# Fitting a minibinder to a bacterial DUF1203 protein

Let's begin with the surface the binder covered. On our target, a bacterial DUF1203 domain-containing protein, it consisted of two short helical stretches, the loop between them and a neighboring strand, with a mix of hydrophobic, polar and charged side chains.

Here is the target: MPFQILPLQSEDFAALSTLSDDALASRIVQRQTVDSHPGYPCRVSLEDARPGETVFLLNYTHHAAATPFRASHAIFVREGAATASLPQGEVPDMIRQRIISLRAFDSDSMMVNADIADGFDVAASIEALFRHPSTDYIHLHFAKQGCFAARVERR

And here is the starting minibinder, 78 residues long: MKTKLEKLLEKVQNGKKDPKLSAKEVETTLEEALKEGDKNIDTLKALYKAAEELNQQADLAVMAVLEKNGYDLDDFDV

Backbone model:
Amino acid sequence: MPFQILPLQSEDFAALSTLSDDALASRIVQRQTVDSHPGYPCRVSLEDARPGETVFLLNYTHHAAATPFRASHAIFVREGAATASLPQGEVPDMIRQRIISLRAFDSDSMMVNADIADGFDVAASIEALFRHPSTDYIHLHFAKQGCFAARVERR
Amino acid sequence: MKTKLEKLLEKVQNGKKDPKLSAKEVETTLEEALKEGDKNIDTLKALYKAAEELNQQADLAVMAVLEKNGYDLDDFDV
Repeated sequence: MPFQILPLQSEDFAALSTLSDDALASRIVQRQTVDSHPGYPCRVSLEDARPGETVFLLNYTHHAAATPFRASHAIFVREGAATASLPQGEVPDMIRQRIISLRAFDSDSMMVNADIADGFDVAASIEALFRHPSTDYIHLHFAKQGCFAARVERR
Repeated sequence: MKTKLEKLLEKVQNGKKDPKLSAKEVETTLEEALKEGDKNIDTLKALYKAAEELNQQADLAVMAVLEKNGYDLDDFDV
């Protein structure tokens, strides 16, 4: 089953780079300088930021649905990140190098299945979950920290 | 007759009922209003509160435009 891993959109975070430190703090957003690679996975570019780059750490509601599975978590976004454009079936290195929790949702945004996979095997797990007809979309989370990584749609 | 800023405030206040309102539309409409001198302070404060209550993207957009135009956000946080 073809799938596509989708990023968050750069325009949704563009304001962060223009805001003062006081404005960022008032919304509990941290501006940080990256000091290692990997370790700062950006949800817009779908790449880990590199040492010397600026990232923002902020709480993001990745599942805004009006169901009990409404959820938010801390994410990183690189300053100035361009929105990723991944081919169908491509899994970025940011995901491949980590252990991934997969959560499958139906069209009512209710969780209908879940899995855990090594990132190198995540494509097979995505395809298996999409073979179930009730799976409408999948959320990928980094299994260790629990943070939202990306949305996956059937193609 | 309602001003551009007052129309934007109504859109943001009703934004949960009409999810088509984007942060980009909020940003551009507010910038246009300020350029036209449509900057009633009570309306701006109401917009600031409404955007914060609506969603993160609208909140950040309003904050960014206000700071860019020389407003002190401490005057809006009450």

Every structure and outcome I'll describe came from computational prediction and an assessment of the modelled interface, with nothing measured. Each mutant was made from, and compared with, the best design so far, which I'll call the template.

## 1. E52F

E52F, in the binder's third helix, was predicted to be severely damaging. Glu52 had rested against target Arg27 and formed a salt bridge with it. With phenylalanine, no reliable binding mode emerged, so I can only suggest that a rigid aromatic ring fitted poorly there.

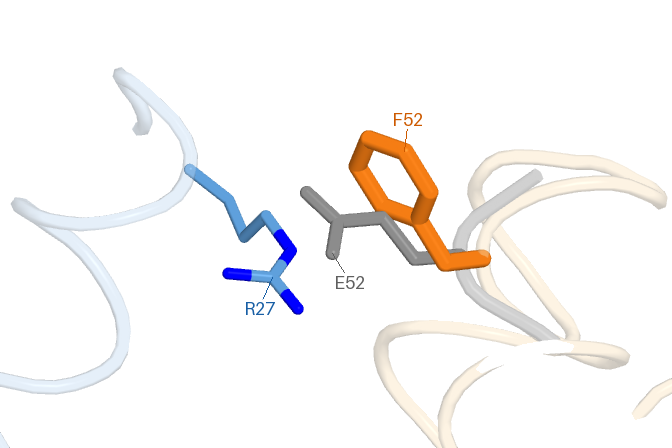
E52F beside target Arg27, with the old side chain gray, the new one orange and the target blue. Throughout, dashed lines are the polar contacts of just the one model drawn; only those that persist from model to model count as bonds in the text.

## 2. Q57S/D59Y

With Q57S/D59Y, in the fourth helix, predicted affinity was far lower. Binder Gln57 had touched target Asp12, while binder Asp59 had made another salt bridge to target Arg27. The mutant could not be placed with confidence, and this pair alone couldn't tell us which change was responsible.

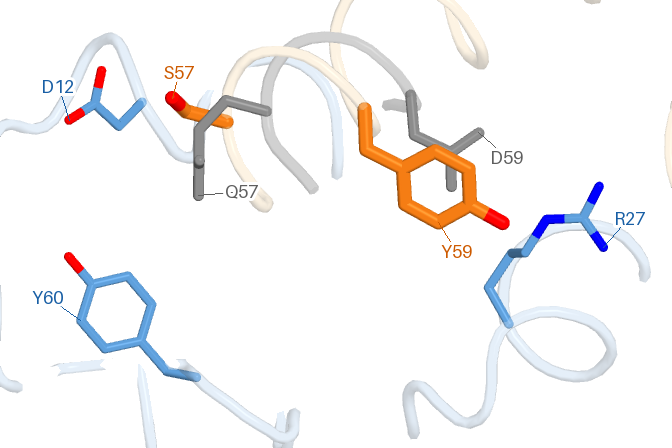
Q57S/D59Y with target Asp12, Arg27 and Tyr60.

## 3. L60F

L60F was predicted to be tolerated, with no clear gain, so the template stayed. Leucine had contacted target Leu16; the larger ring also reached Arg27, Val29 and Leu58. Binder Gln56 gained contacts with target Tyr60 and Thr61 too. Notice that more contact did not mean higher predicted affinity.

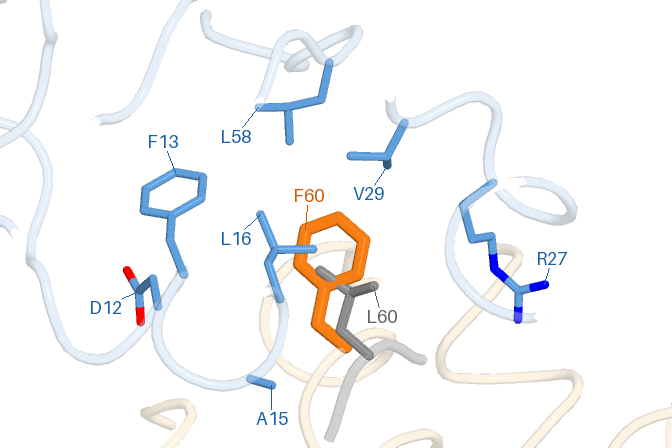
L60F among target residues including Leu16, Arg27, Val29 and Leu58.

## 4. E67V

Farther along the fourth helix, E67V was computed to be unfavorable. Glu67 had hydrogen-bonded to both the backbone and side chain of Ser20 in the target's loop. Valine, whose side chain cannot do that, only grazed target Ala15 and Thr18, and the binder shifted.

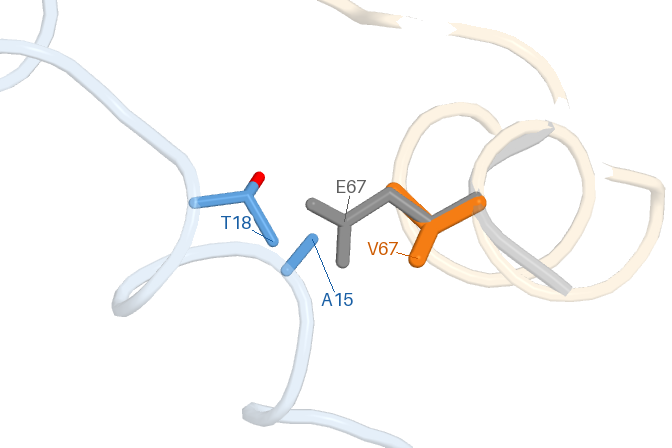
E67V near target Ala15 and Thr18, with the old binder overlaid on the new pose.

## 5. E67Q

E67Q lowered predicted affinity as well. Glutamine hydrogen-bonded to the backbone of target Ala15 instead of Ser20, and the binder moved again. Since the two side chains are similar in size, the target's loop probably preferred the carboxylate as a hydrogen-bond acceptor.

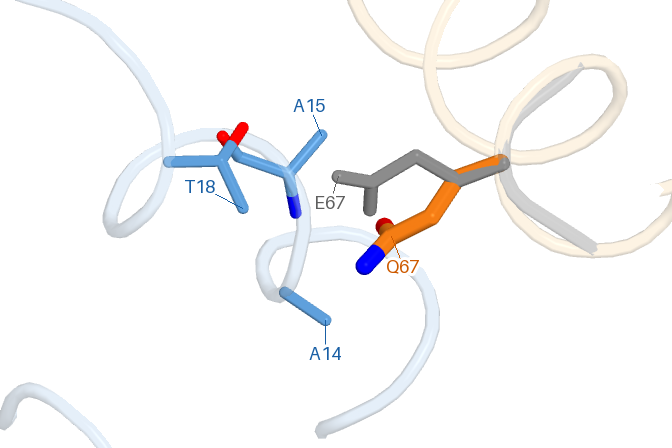
E67Q near target Ala14, Ala15 and Thr18, with the old binder overlaid on the new pose.

## 6. M63W

M63W was computed to be highly unfavorable. Binder Met63, in the fourth helix, had lain against target Ala23 and Arg27. Tryptophan yielded no dependable complex, perhaps because its broad ring could not settle where a flexible chain had fitted.

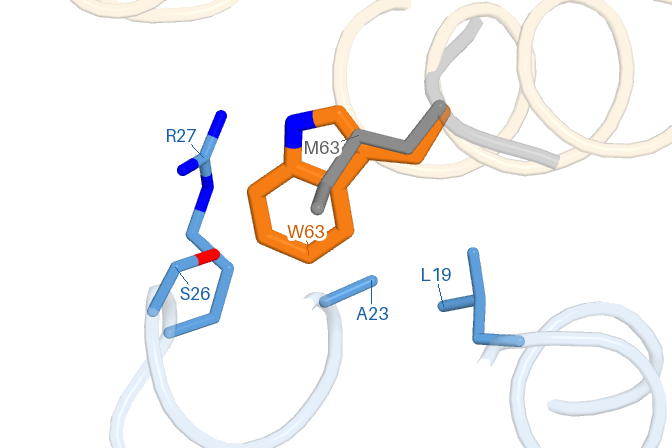
M63W superimposed on the earlier pose, near target Leu19, Ala23, Ser26 and Arg27.

## 7. Q57S

Q57S alone was predicted to be advantageous, and this mutant became the template. Serine touched target Asp12 just as glutamine had, so the contacts didn't explain the gain. The result did point to D59Y as the likely problem in the second mutant.

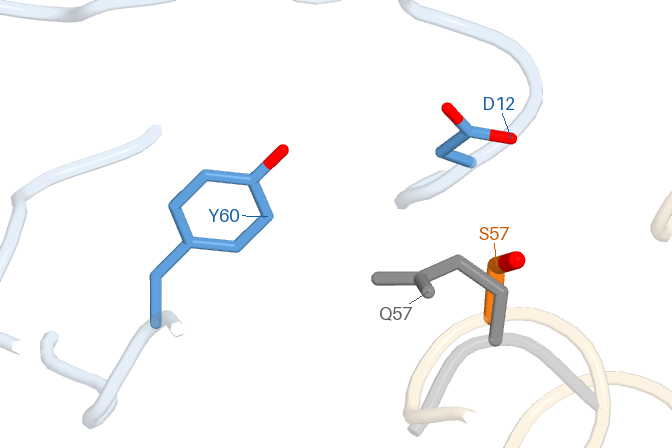
Q57S with target Asp12 and Tyr60.

## 8. M63N

Predicted affinity was much lower with M63N. The short, polar asparagine merely brushed target Leu19 and Arg27, and binder Glu52 lost its packing and salt bridge with that arginine. Methionine's reach and nonpolar surface may have helped hold this whole region together.

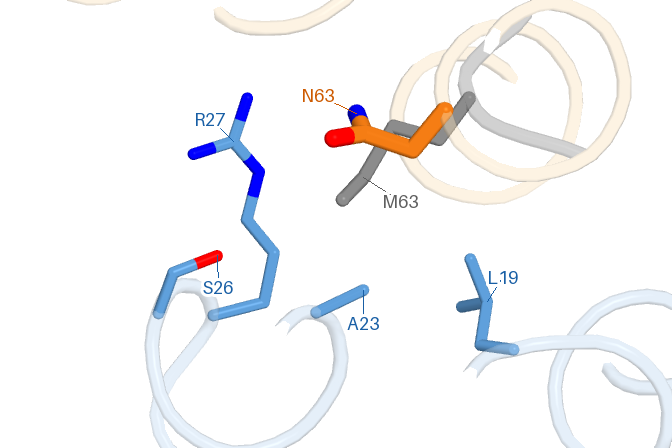
M63N with target Leu19, Ala23, Ser26 and Arg27.

## 9. Y48G/L73Y

The pair Y48G/L73Y was predicted to be very damaging. In the third helix, glycine removed Tyr48's hydrogen bond to target Arg27. In a binder loop, Leu73 had scarcely reached target Ala23, whereas tyrosine met Asp22, Ala23 and Ser26 and hydrogen-bonded to the Asp22 backbone. The lost bond, or glycine's weak helix preference, may have outweighed those gains, but neither change was tried alone.

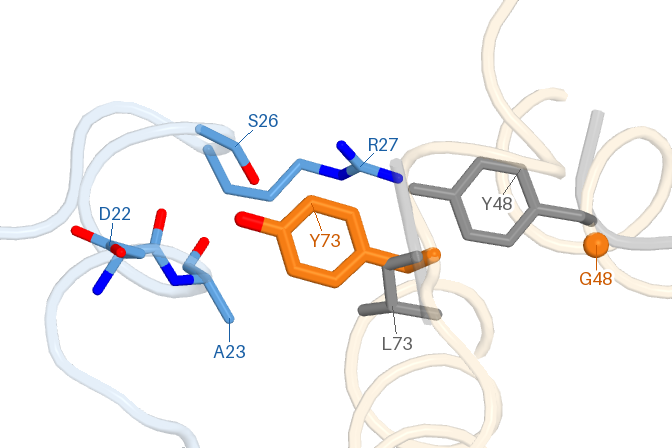
Y48G/L73Y with target Asp22, Ala23, Ser26 and Arg27.

## 10. E67W

E67W gave far lower predicted affinity. Tryptophan traded the hydrogen bonds to target Ser20 for packing against Ala14 and Ala15. The binder shifted, losing other fourth-helix contacts and bringing its own Glu27 near the like-charged target Asp12. Nonpolar bulk apparently couldn't replace the polar anchor.

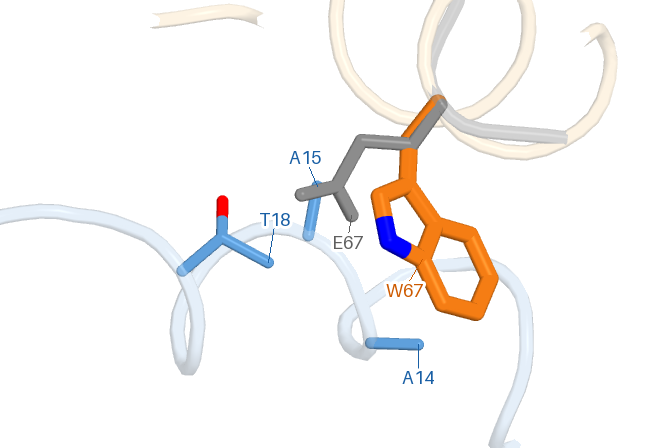
E67W near target Ala14, Ala15 and Thr18, with the old binder overlaid on the new pose.

## 11. M63K

M63K was computed to be strongly unfavorable, and the binder found no convincing placement. Lysine is long and flexible like methionine, but it would have brought a positive charge beside target Arg27, a plausible source of repulsion.

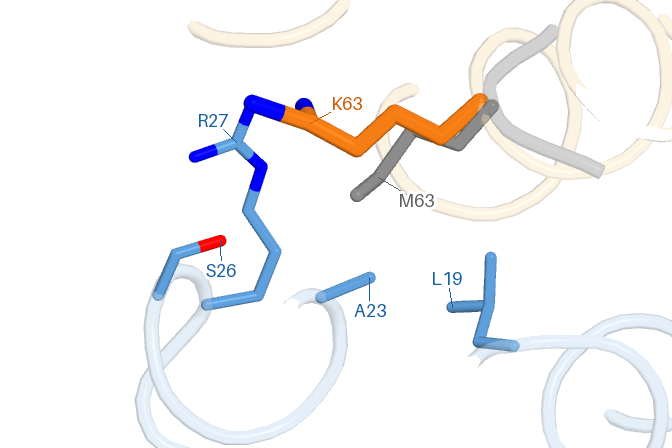
M63K with target Leu19, Ala23, Ser26 and Arg27.

## 12. E27W

With E27W, in the binder's second helix, predicted affinity was higher, and the change joined Q57S in the template. Glutamate had made no lasting target contact, while tryptophan leaned on target Ala15. Binder Gln56 also picked up target Tyr60 and a hydrogen bond to the Thr61 backbone. Covering more nonpolar surface may have helped, as may removing a charge near an acidic patch.

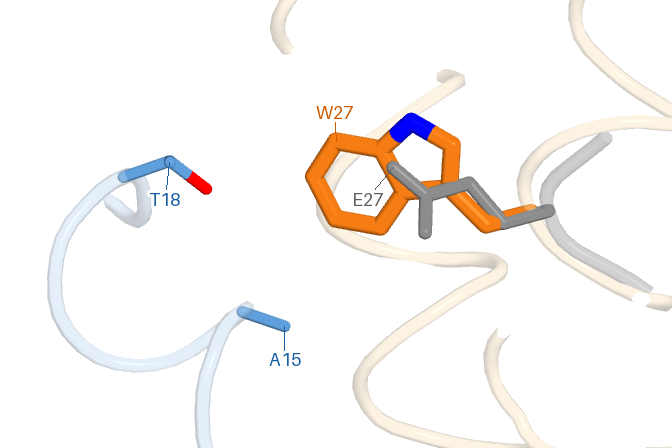
E27W with target Ala15 and Thr18.

## 13. E52Q/L60F

E52Q/L60F was computed to be favorable, and both changes were carried forward. Binder Gln52 stayed against target Arg27 without the salt bridge, while binder Phe60 reached beyond target Leu16 to Arg27, Val29 and Leu58. Remember that L60F alone had been neutral on an earlier template. The gain could therefore have come from glutamine, from the pairing, or from the ring in its new background.

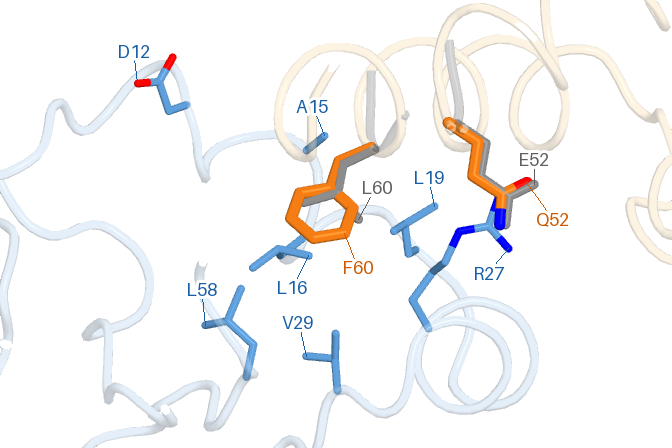
E52Q/L60F among target residues including Leu16, Arg27, Val29 and Leu58.

## 14. M63K

On this newer template, M63K was again predicted to be severely damaging. Methionine's packing against target Ala23 and Arg27 gave way to no trustworthy complex. The changes elsewhere evidently hadn't made a positive charge acceptable here.

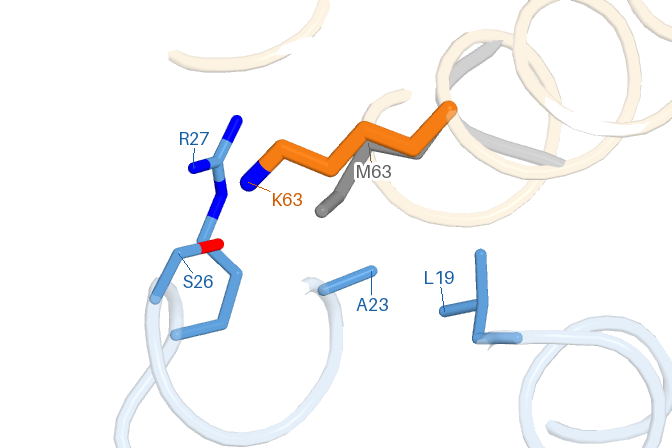
M63K superimposed on the earlier pose, near target Leu19, Ala23, Ser26 and Arg27.

## 15. A64I

A64I sharply lowered predicted affinity. Binder Ala64 had sat against target Ala15 and Leu19. Isoleucine kept both and added Thr18, but binder Phe60 lost target Val29. The branched side chain may have propped the fourth helix away from a close fit.

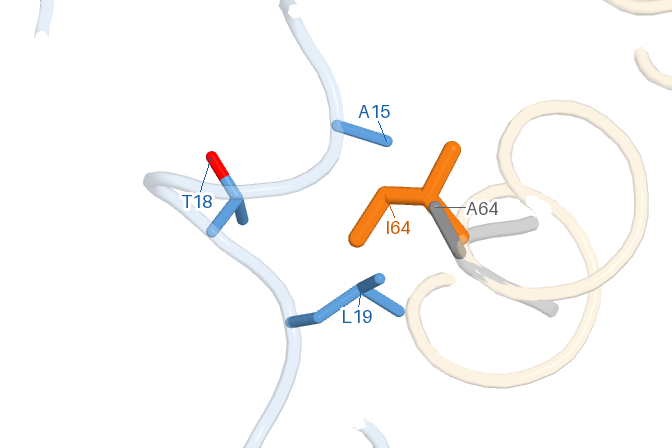
A64I with target Ala15, Thr18 and Leu19.

## 16. Y48E/A64R

Y48E/A64R was computed to be very unfavorable. Binder Glu48 replaced tyrosine's hydrogen bond to target Arg27 with a salt bridge, and binder Arg64 left alanine's nonpolar patch to touch target Glu11 and pair with Asp12. But the binder moved, separating its Trp27 from target Ala15 and its Gln56 from target Tyr60 and Thr61. The new charge pairs seemingly came at the expense of the overall fit.

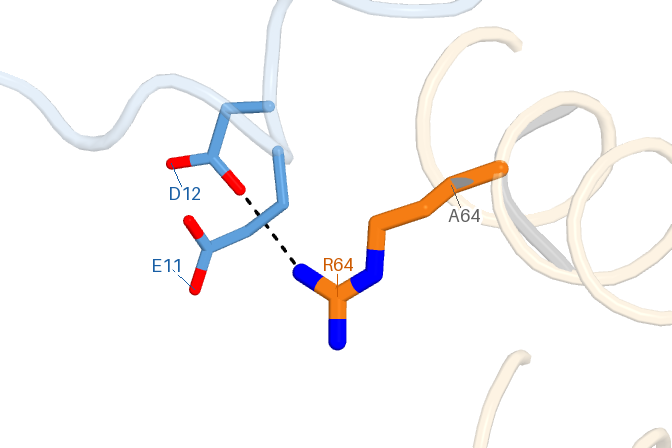
A64R near target Glu11 and Asp12, with the old binder overlaid on the new pose.

## 17. M63F/E67R

For M63F/E67R, predicted affinity was far lower. Phenylalanine kept methionine's partners and added target Leu19, while arginine gave up glutamate's bonds to target Ser20 and rested on Ala23. Binder Gln52 also lost target Arg27. Both positions had been sensitive before, so either change could have contributed.

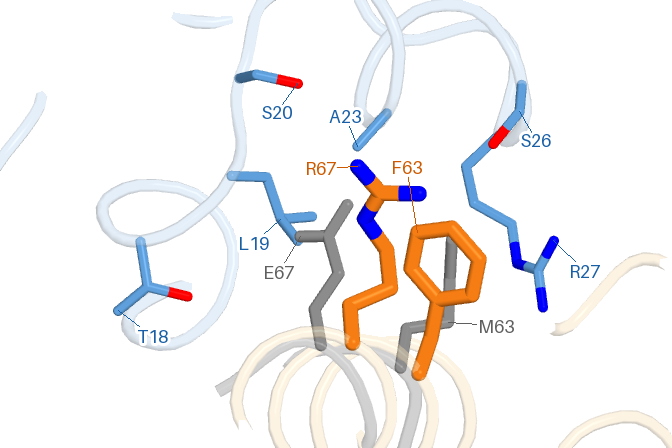
M63F/E67R among target residues including Leu19, Ser20, Ala23 and Arg27.

## 18. Q56F/E67T

Q56F/E67T was predicted to be highly damaging. Binder Gln56 had hydrogen-bonded to the target strand's backbone at Asn59 and Thr61; phenylalanine offered only packing, against target Asp12, Phe13 and Tyr60. Threonine lost target Ser20 and hardly reached Leu19. Losing both polar anchors was a likely cause, though their shares couldn't be separated.

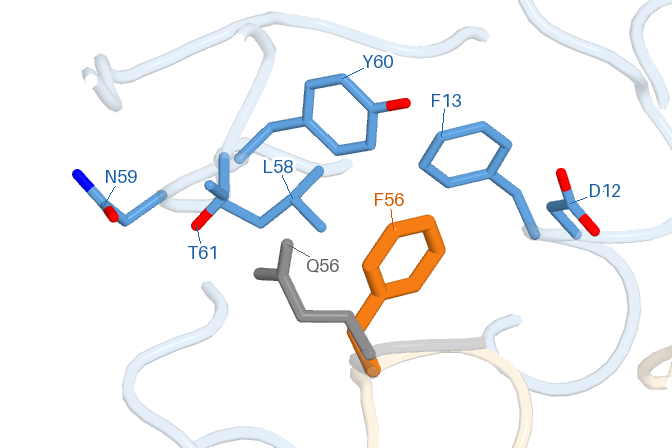
Q56F among target residues including Asp12, Phe13, Asn59, Tyr60 and Thr61.

## 19. Q52R

Q52R left predicted affinity about the same, and the template kept glutamine. The new arginine still lay against target Arg27 despite their like charges, suggesting that flexibility and polarity mattered more here than a particular charge.

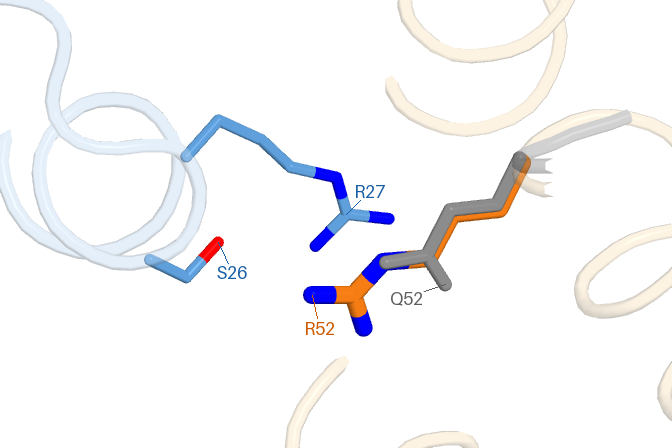
Q52R with target Ser26 and Arg27.

## What this target wanted

The best design carried E27W/E52Q/Q57S/L60F, with a confidently modelled interface and far higher predicted affinity than the start.

Here is its sequence: MKTKLEKLLEKVQNGKKDPKLSAKEVWTTLEEALKEGDKNIDTLKALYKAAQELNQSADFAVMAVLEKNGYDLDDFDV

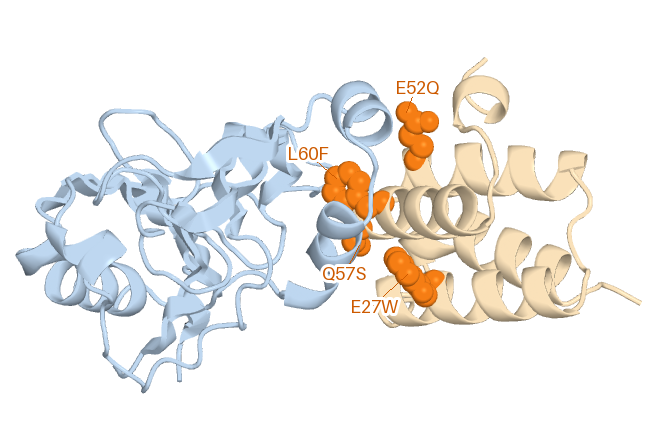
The final complex, with the target pale blue, the binder pale orange and the changed side chains as orange spheres.

So what should you take home? The predictions favored a binder helix with a nonpolar middle between polar anchors. Its Gln56 bonded to the target strand's backbone, and its Glu67 to target Ser20. Between them, the binder did best with slender methionine at 63 and small alanine at 64, while 60 accepted leucine or phenylalanine.

Around target Arg27, the predictions favored keeping binder Tyr48 as a hydrogen-bond partner and Asp59 as a countercharge, although both were changed only in pairs. Binder position 52 accepted long, polar side chains, and serine at 57 and tryptophan at 27 each raised predicted affinity.

What the predictions argued against in the binder was phenylalanine at 52, a bulky, polar or positive residue at 63, a larger side chain at 64, and trading away the glutamate at 67, even for new contacts.